# Nanobody variants against the helical face of an HRDC domain-containing protein

The nanobody covers a mostly helical surface of an HRDC domain-containing protein from Pseudomonadota. One stretch of this surface runs from nonpolar residues, past a tryptophan, into a group of charged side chains. A second, at the C-terminal end of the sequence, mixes a tyrosine and small nonpolar residues with glutamates.

Target sequence: MLRAIAAAPPRRKSRLAPSSGGVHDDEDPLFLALRAWRRETATEKGVPAYVILHDVTLREIAARRPATLDELGEISGLGTKKLEAYGEAVLEVVAEG

Starting nanobody, 126 residues: EVQLVESGGGLVQPGGSLRLSCAASGFTVEDAWLSWVRQAPGKGLEWIGRIAAVAPPIYNPSLKSLVTISRDNSKNTLYLQMNSLRAEDTATYYCARASPLFPPSSRSPLSGLAYWGQGTTVTVSS

All structures and binding outcomes here are predictions from computer-built interfaces, not measurements. Numbering is sequential along each chain and follows no antibody scheme. Target residues are always labelled as such, and all others belong to the binder. Each design is made from and compared with the reference, the best design up to that point.

## CDR2 and CDR3 across the helical face

With V54E/P104S, the nanobody is predicted to bind far less readily. In the reference, V54 of CDR2 rests against target P29, L32 and A33, while P104 of CDR3 only grazes target E92. The variant cannot be placed reliably on the target. A charge on that nonpolar patch is a plausible cost, but the two swaps are not separated.

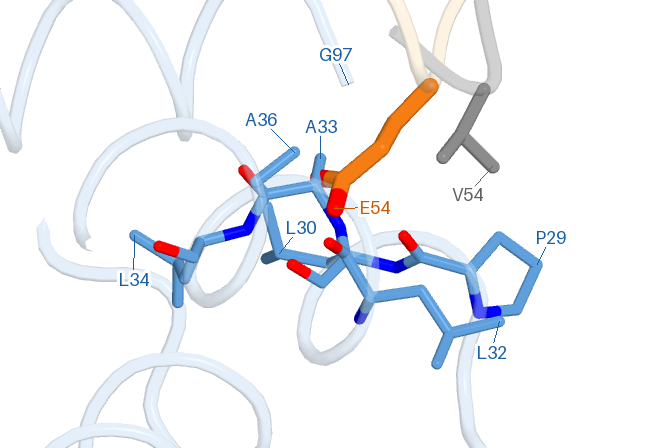
V54E overlaid on the reference pose near target P29, L32 and A33, with the old side chain gray, the new one orange and target residues blue. Throughout, dashed lines are the polar contacts of just the one model drawn; only those that persist from model to model count as bonds in the text.

The predicted affinity of R50S/P100L comes out far behind the reference. R50 forms a salt bridge with target E96, and P100 lies against target E40, T41 and E44 while its backbone hydrogen-bonds to target W37. No dependable pose emerges for the variant. Serine gives up the charge and leucine gives up proline's rigid ring, so either could be responsible.

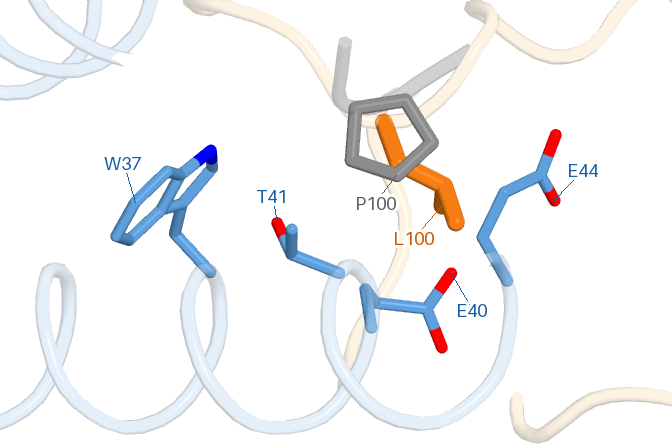
P100L overlaid on the reference pose, with target W37, E40, T41 and E44.

For S99P, the computed verdict is neutral, and the swap is not kept. Serine and proline alike only brush target E44, and an added contact between binder W33 and target W37 brings no clear benefit. CDR3 seems to tolerate a stiffer backbone here.

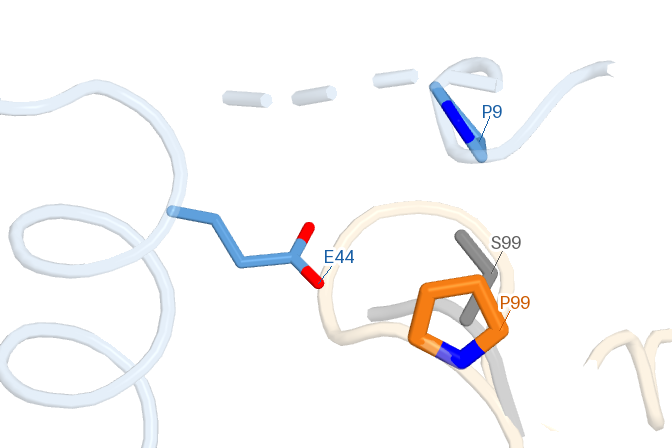
S99P with target P9 and E44, the old binder overlaid on the new pose.

The binding prediction for P100A/L101P is a large loss. The swaps alter the proline beside target W37 and the leucine that leans on target Y86, and the variant has no trustworthy placement. Moving proline along by one position may distort the loop, though neither swap is isolated.

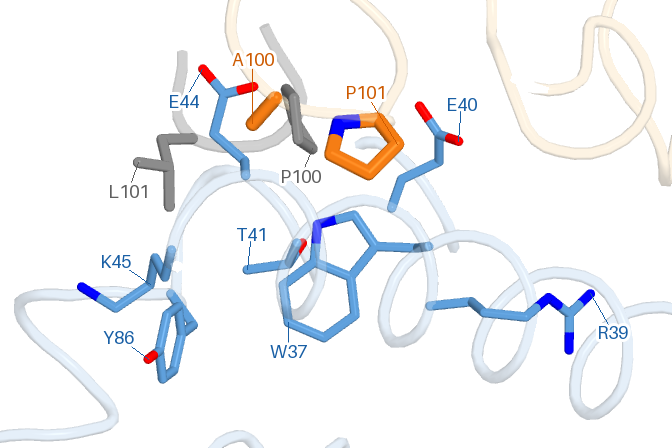
P100A/L101P overlaid on the reference pose, with target W37, T41, E44 and Y86.

When R50H/Y115L enters the reference, modelled binding declines sharply. Beforehand, R50 pairs with target E96 and Y115 hydrogen-bonds to target E44; afterwards, the pose is too uncertain to read. Histidine is shorter than arginine and mostly uncharged, and leucine has no hydroxyl, so both polar contacts are probably compromised.

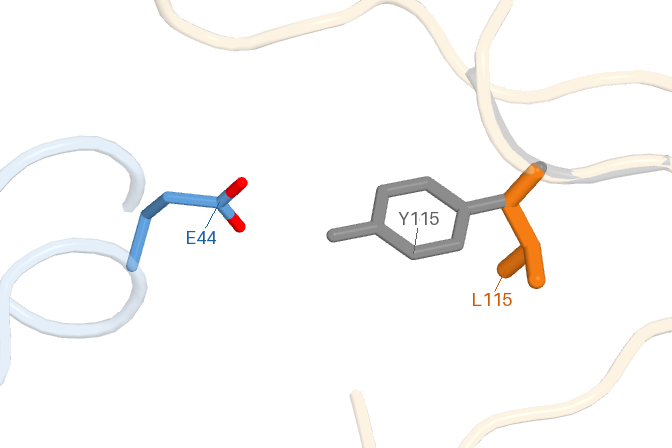
Y115L overlaid on the reference pose beside target E44.

## The target's C-terminal end

Judged against the reference, I58R confers greatly improved predicted binding, and this design becomes the reference. Isoleucine hardly reaches target E96, whereas arginine lies along it, forms a salt bridge and hydrogen-bonds to its backbone. Binder A55 also comes into contact with that glutamate. A long, positive side chain appears well suited to this acidic helix end, where backbone carbonyls tend to be free to accept hydrogen bonds.

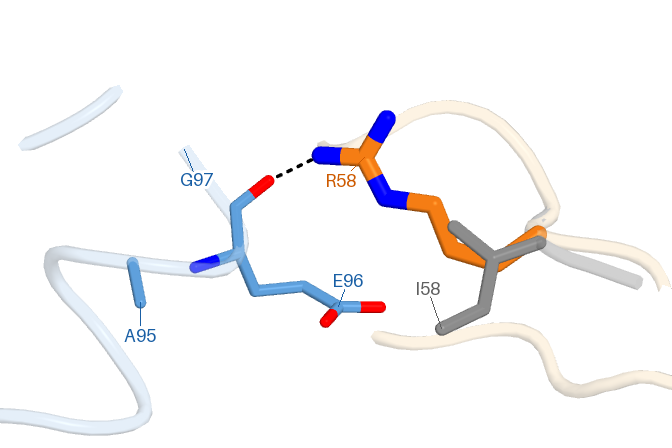
I58R with target A95, E96 and G97.

## CDR1 and the charged patch

With F27H/P104Y, the nanobody is expected to bind less readily. Position 27 only skims target E40 with either side chain, and Y104 trades proline's faint touch on target E92 for no consistent contact. Such marginal changes do not explain the loss.

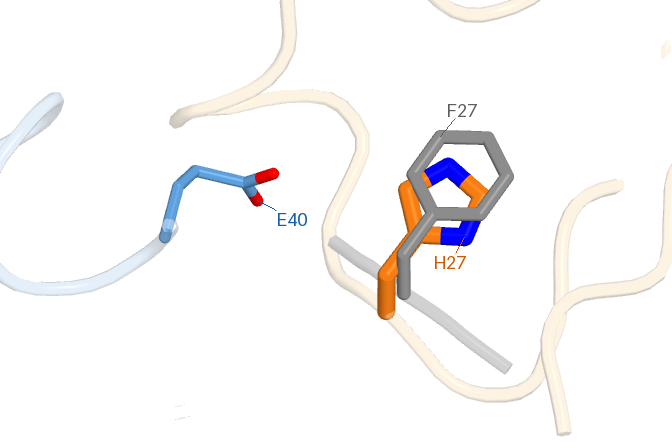
F27H beside target E40.

The computed affinity of D31S falls far behind the reference. D31 sits against target A36 and E40 and forms a salt bridge with target R39. Serine hydrogen-bonds to target R39 and E40 and removes a like-charge pairing with the latter, but loses the salt bridge and the contact with target A36. The charge pair seems to be worth more than the neutral bonds that replace it.

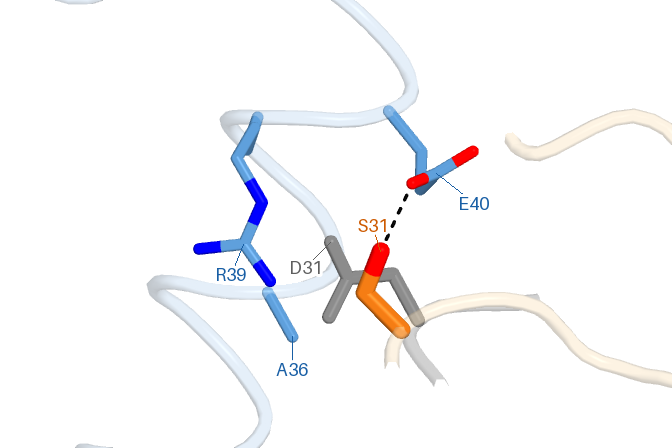
D31S with target A36, R39 and E40.

## Nonpolar contacts of CDR2 and CDR3

For L101A, the predicted verdict is a loss. Leucine reaches target Y86, while alanine only grazes target E44 and A89. In CDR2, V54 also lets go of target A33, and A55 of target E96. Shortening this side chain may loosen the fit beyond its own site.

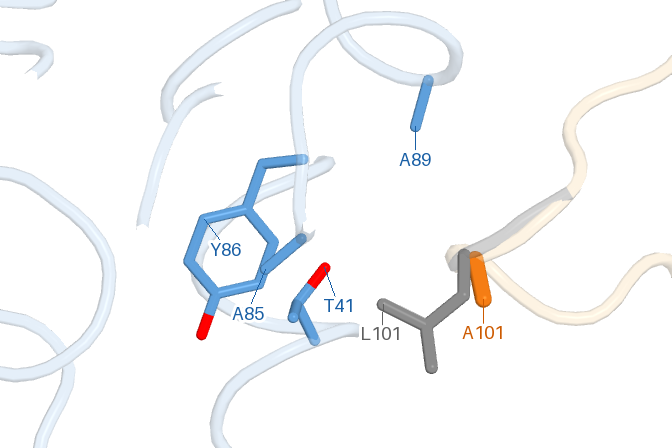
L101A with target T41, A85, Y86 and A89.

The binding prediction for A55L/P103I is a gain, and both swaps enter the reference. L55 keeps alanine's contact with target E96 and adds target P29, A33 and G97, spanning both stretches of the surface. I103 retains target A89 and E92 and adds target W37. The pose shifts, A53 takes over from V54 against target A33, and S99 loses a hydrogen bond to target E44. Fuller nonpolar packing is a likely reason for the gain, but the credit belongs to the pair.

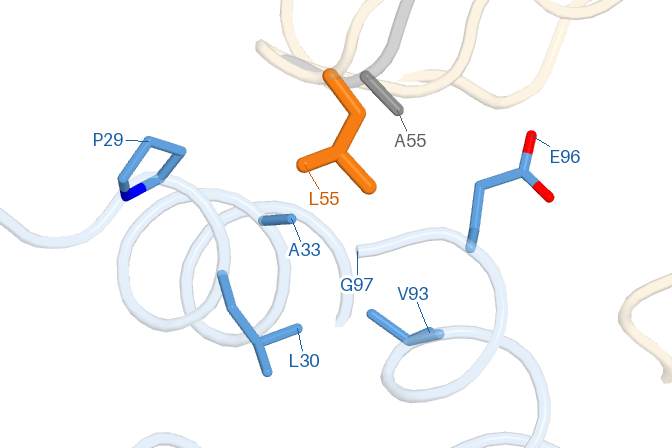
A55L with target P29, A33, E96 and G97.

When I103P/Y115W is introduced, predicted binding improves, making this the reference. The restored proline stays against target A89 and E92 but gives up target W37. Tryptophan at 115, like the tyrosine just before it, only brushes target E44, and binder A52 gains a contact with target E96. These contacts offer little explanation, though they show that a design can rank higher without I103.

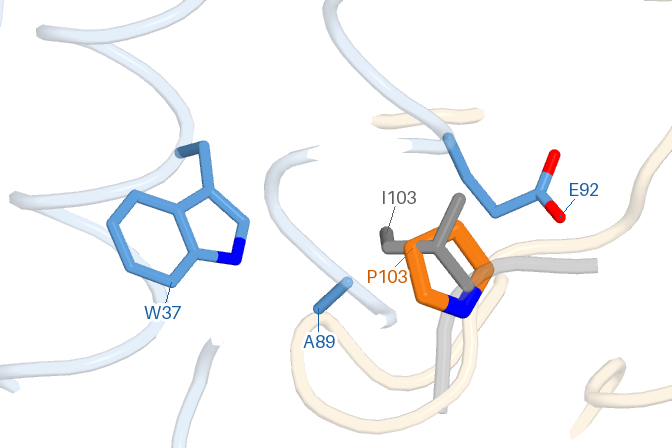
I103P with target W37, A89 and E92.

## CDR3 and CDR1 beside the target's glutamates

Against the reference, R97Y/P100E confers greatly diminished predicted binding. It removes the arginine that pairs with target E40 and puts an acid where proline nestles against target E40, T41 and E44. The variant yields no reliable pose. Lost attraction, added repulsion and an altered loop shape could all contribute.

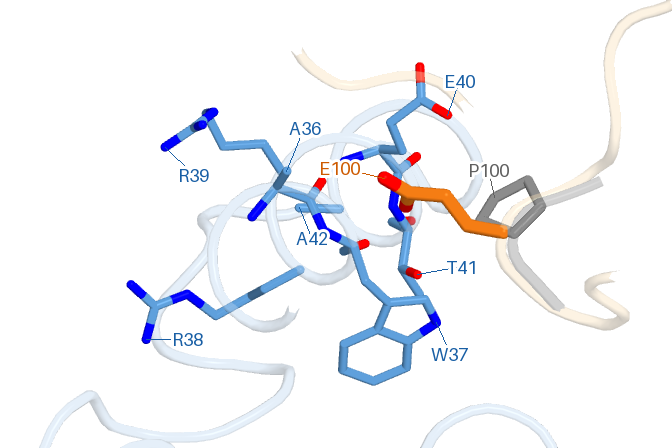
P100E overlaid on the reference pose, with target W37, E40 and T41.

With D31N/R58K, the nanobody is predicted to bind less readily. N31 stays against target A36 and E40, but a hydrogen bond replaces the salt bridge to target R39. K58 still touches target E96 and bonds to its backbone, yet lacks arginine's salt bridge and its bond to the backbone of target A95. The D31S result casts suspicion on the lost negative charge, although this design cannot divide the blame.

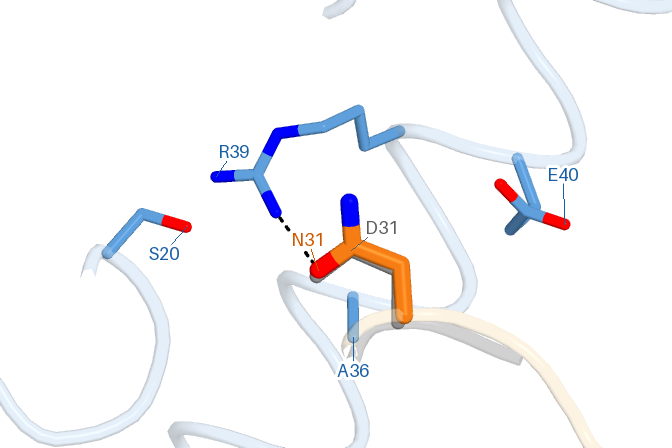
D31N with target A36, R39 and E40.

The modelled affinity of F27K/L101I comes out behind the reference. K27 forms a salt bridge with target E44, where phenylalanine only skimmed target E40. However, I101 loses leucine's contact with target Y86 and merely grazes target T41, E44, K45 and A89. A53 also leaves target A33, and D31 sits close to the like charge of target E40. Isoleucine's branching near the backbone may fit poorly, but a cost from K27 cannot be excluded.

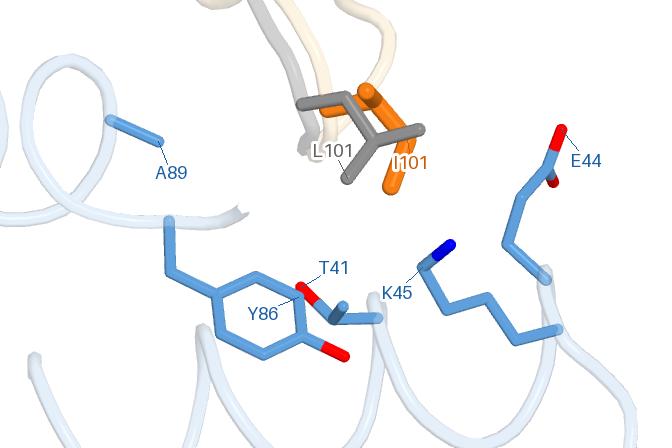
L101I with target T41, E44, K45, Y86 and A89.

For P104Y alone, the computed verdict is a loss. Tyrosine makes fuller contact with target E92 than proline does, but the pose shifts: L101 moves from target Y86 to target E44 and K45, and R58 loses its bond to the backbone of target A95. Both designs carrying Y104 fall behind, which suggests that proline serves mainly to shape the loop.

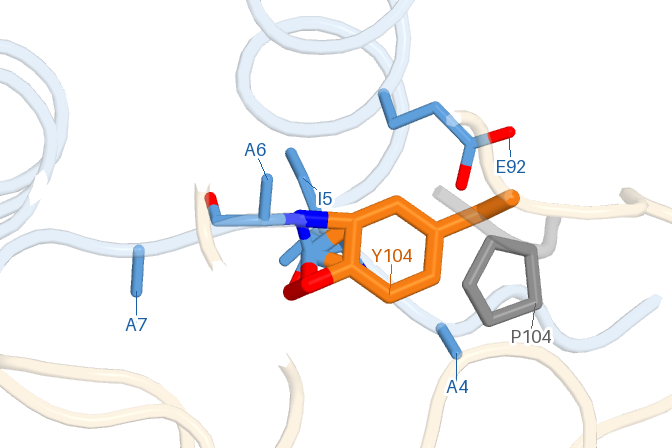
P104Y with target A4, I5, A6, A7 and E92.

The binding prediction for P100K is a large loss. Lysine might seem a match for target E40 and E44, which flank the proline, yet the variant finds no convincing placement. Every design that replaces P100 fares similarly, and this one isolates the position. The compact ring probably both fits the surface and holds the backbone ready to bond with target W37.

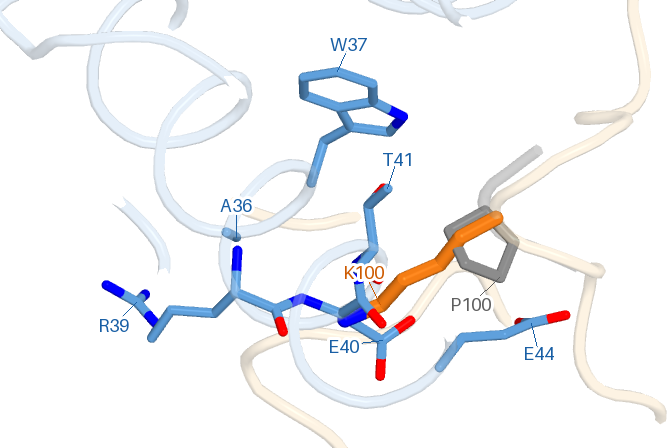
P100K overlaid on the reference pose, with target W37, E40, T41 and E44.

## CDR2 and the nonpolar patch

When V54A/R58K is introduced, predicted binding holds steady, and the reference is unchanged. A54 keeps target L32 but loses target P29. K58 again retains contact and a backbone bond with target E96, without the salt bridge or the bond to target A95, and L101 slips off target Y86. None of the lost contacts appears indispensable. Unless the swaps offset each other, lysine is acceptable at 58, which points to D31N as the costlier half of D31N/R58K.

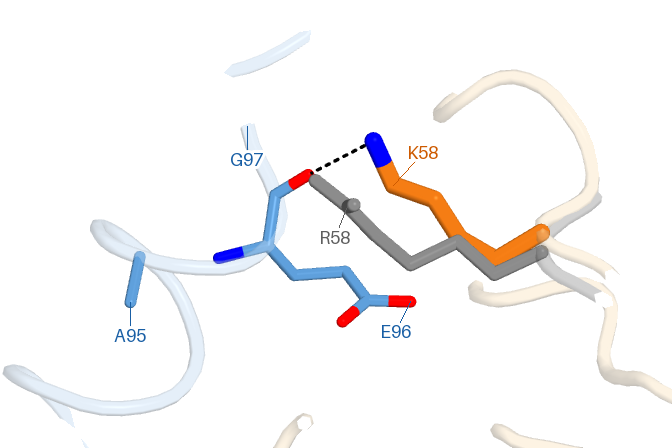
R58K with target A95, E96 and G97.

Judged against the reference, V54E/S99R confers far weaker predicted binding. E54 touches target L32 and loses target P29, while R99 turns serine's glancing contact with target E44 into a salt bridge. Alanine at 54 loses the same contact without evident harm, so the more likely problem is a carboxylate on a nonpolar patch. That fits both V54E designs, though each carries a second swap.

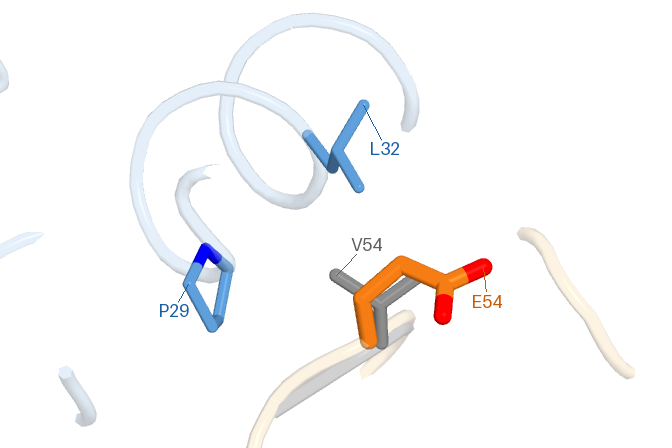
V54E with target P29 and L32, the old binder overlaid on the new pose.

With A53R, the nanobody is expected to bind far less readily. Alanine tucks against target A33, whereas arginine only grazes target E84 in a shifted pose. D31 loses its packing with target E40, W33 with target V93, and A52 with target E96. There is probably too little room at 53 for a long, charged side chain.

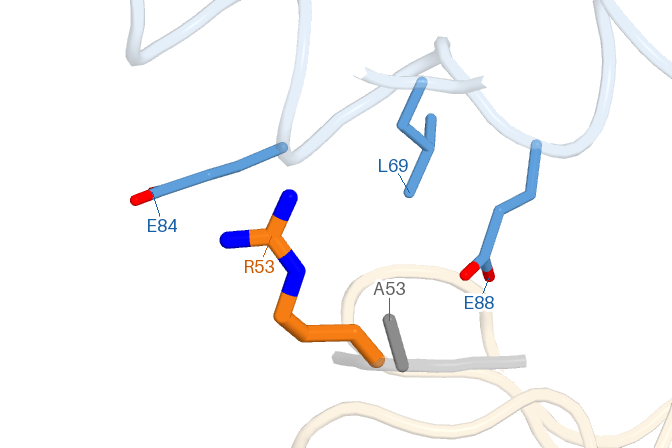
A53R with target L69, E84 and E88, the old binder overlaid on the new pose.

## The whole interface

The highest-ranked design is the reference established by I103P/Y115W, which differs from the start by A55L/I58R/Y115W. It is predicted to bind far better than the starting nanobody, and its interface is modelled with confidence.

Final sequence: EVQLVESGGGLVQPGGSLRLSCAASGFTVEDAWLSWVRQAPGKGLEWIGRIAAVLPPRYNPSLKSLVTISRDNSKNTLYLQMNSLRAEDTATYYCARASPLFPPSSRSPLSGLAWWGQGTTVTVSS

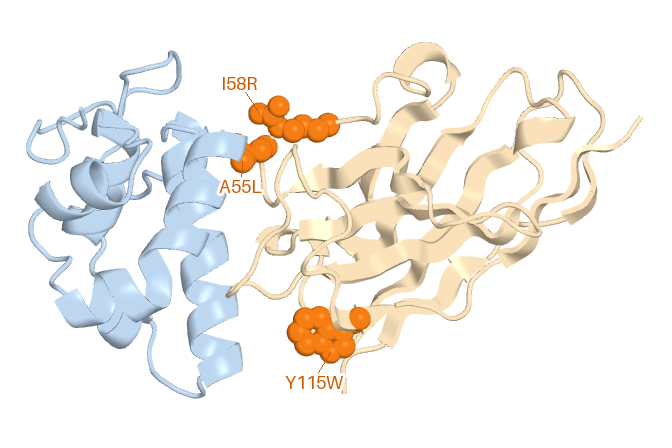
The final complex, with the target pale blue, the binder pale orange and the side chains of A55L/I58R/Y115W as orange spheres.

The predictions favor a binder that matches this target's charges at specific sites. Position 58 calls for a long, positive side chain at target E96, with arginine best supported and lysine apparently tolerated, and position 31 for aspartate opposite target R39. R50 and R97 pair with target E96 and E40, respectively, and look worth keeping, although each is changed only alongside another swap.

Between those charges, the predictions favor close nonpolar packing: a small residue at 53, valine or perhaps alanine at 54, leucine at 55, and W33 against target V93. In CDR3 they favor proline at 100 and 104 and leucine at 101, with P103 resting on target A89 and E92. The support for L55 and W115 comes from paired swaps only.

The predictions argue against replacing P100, neutralizing D31, shortening L101, or placing arginine at 53, tyrosine at 104 or, probably, an acid at 54. An extra salt bridge is not enough by itself, since both designs that add one to target E44 are predicted to bind more weakly.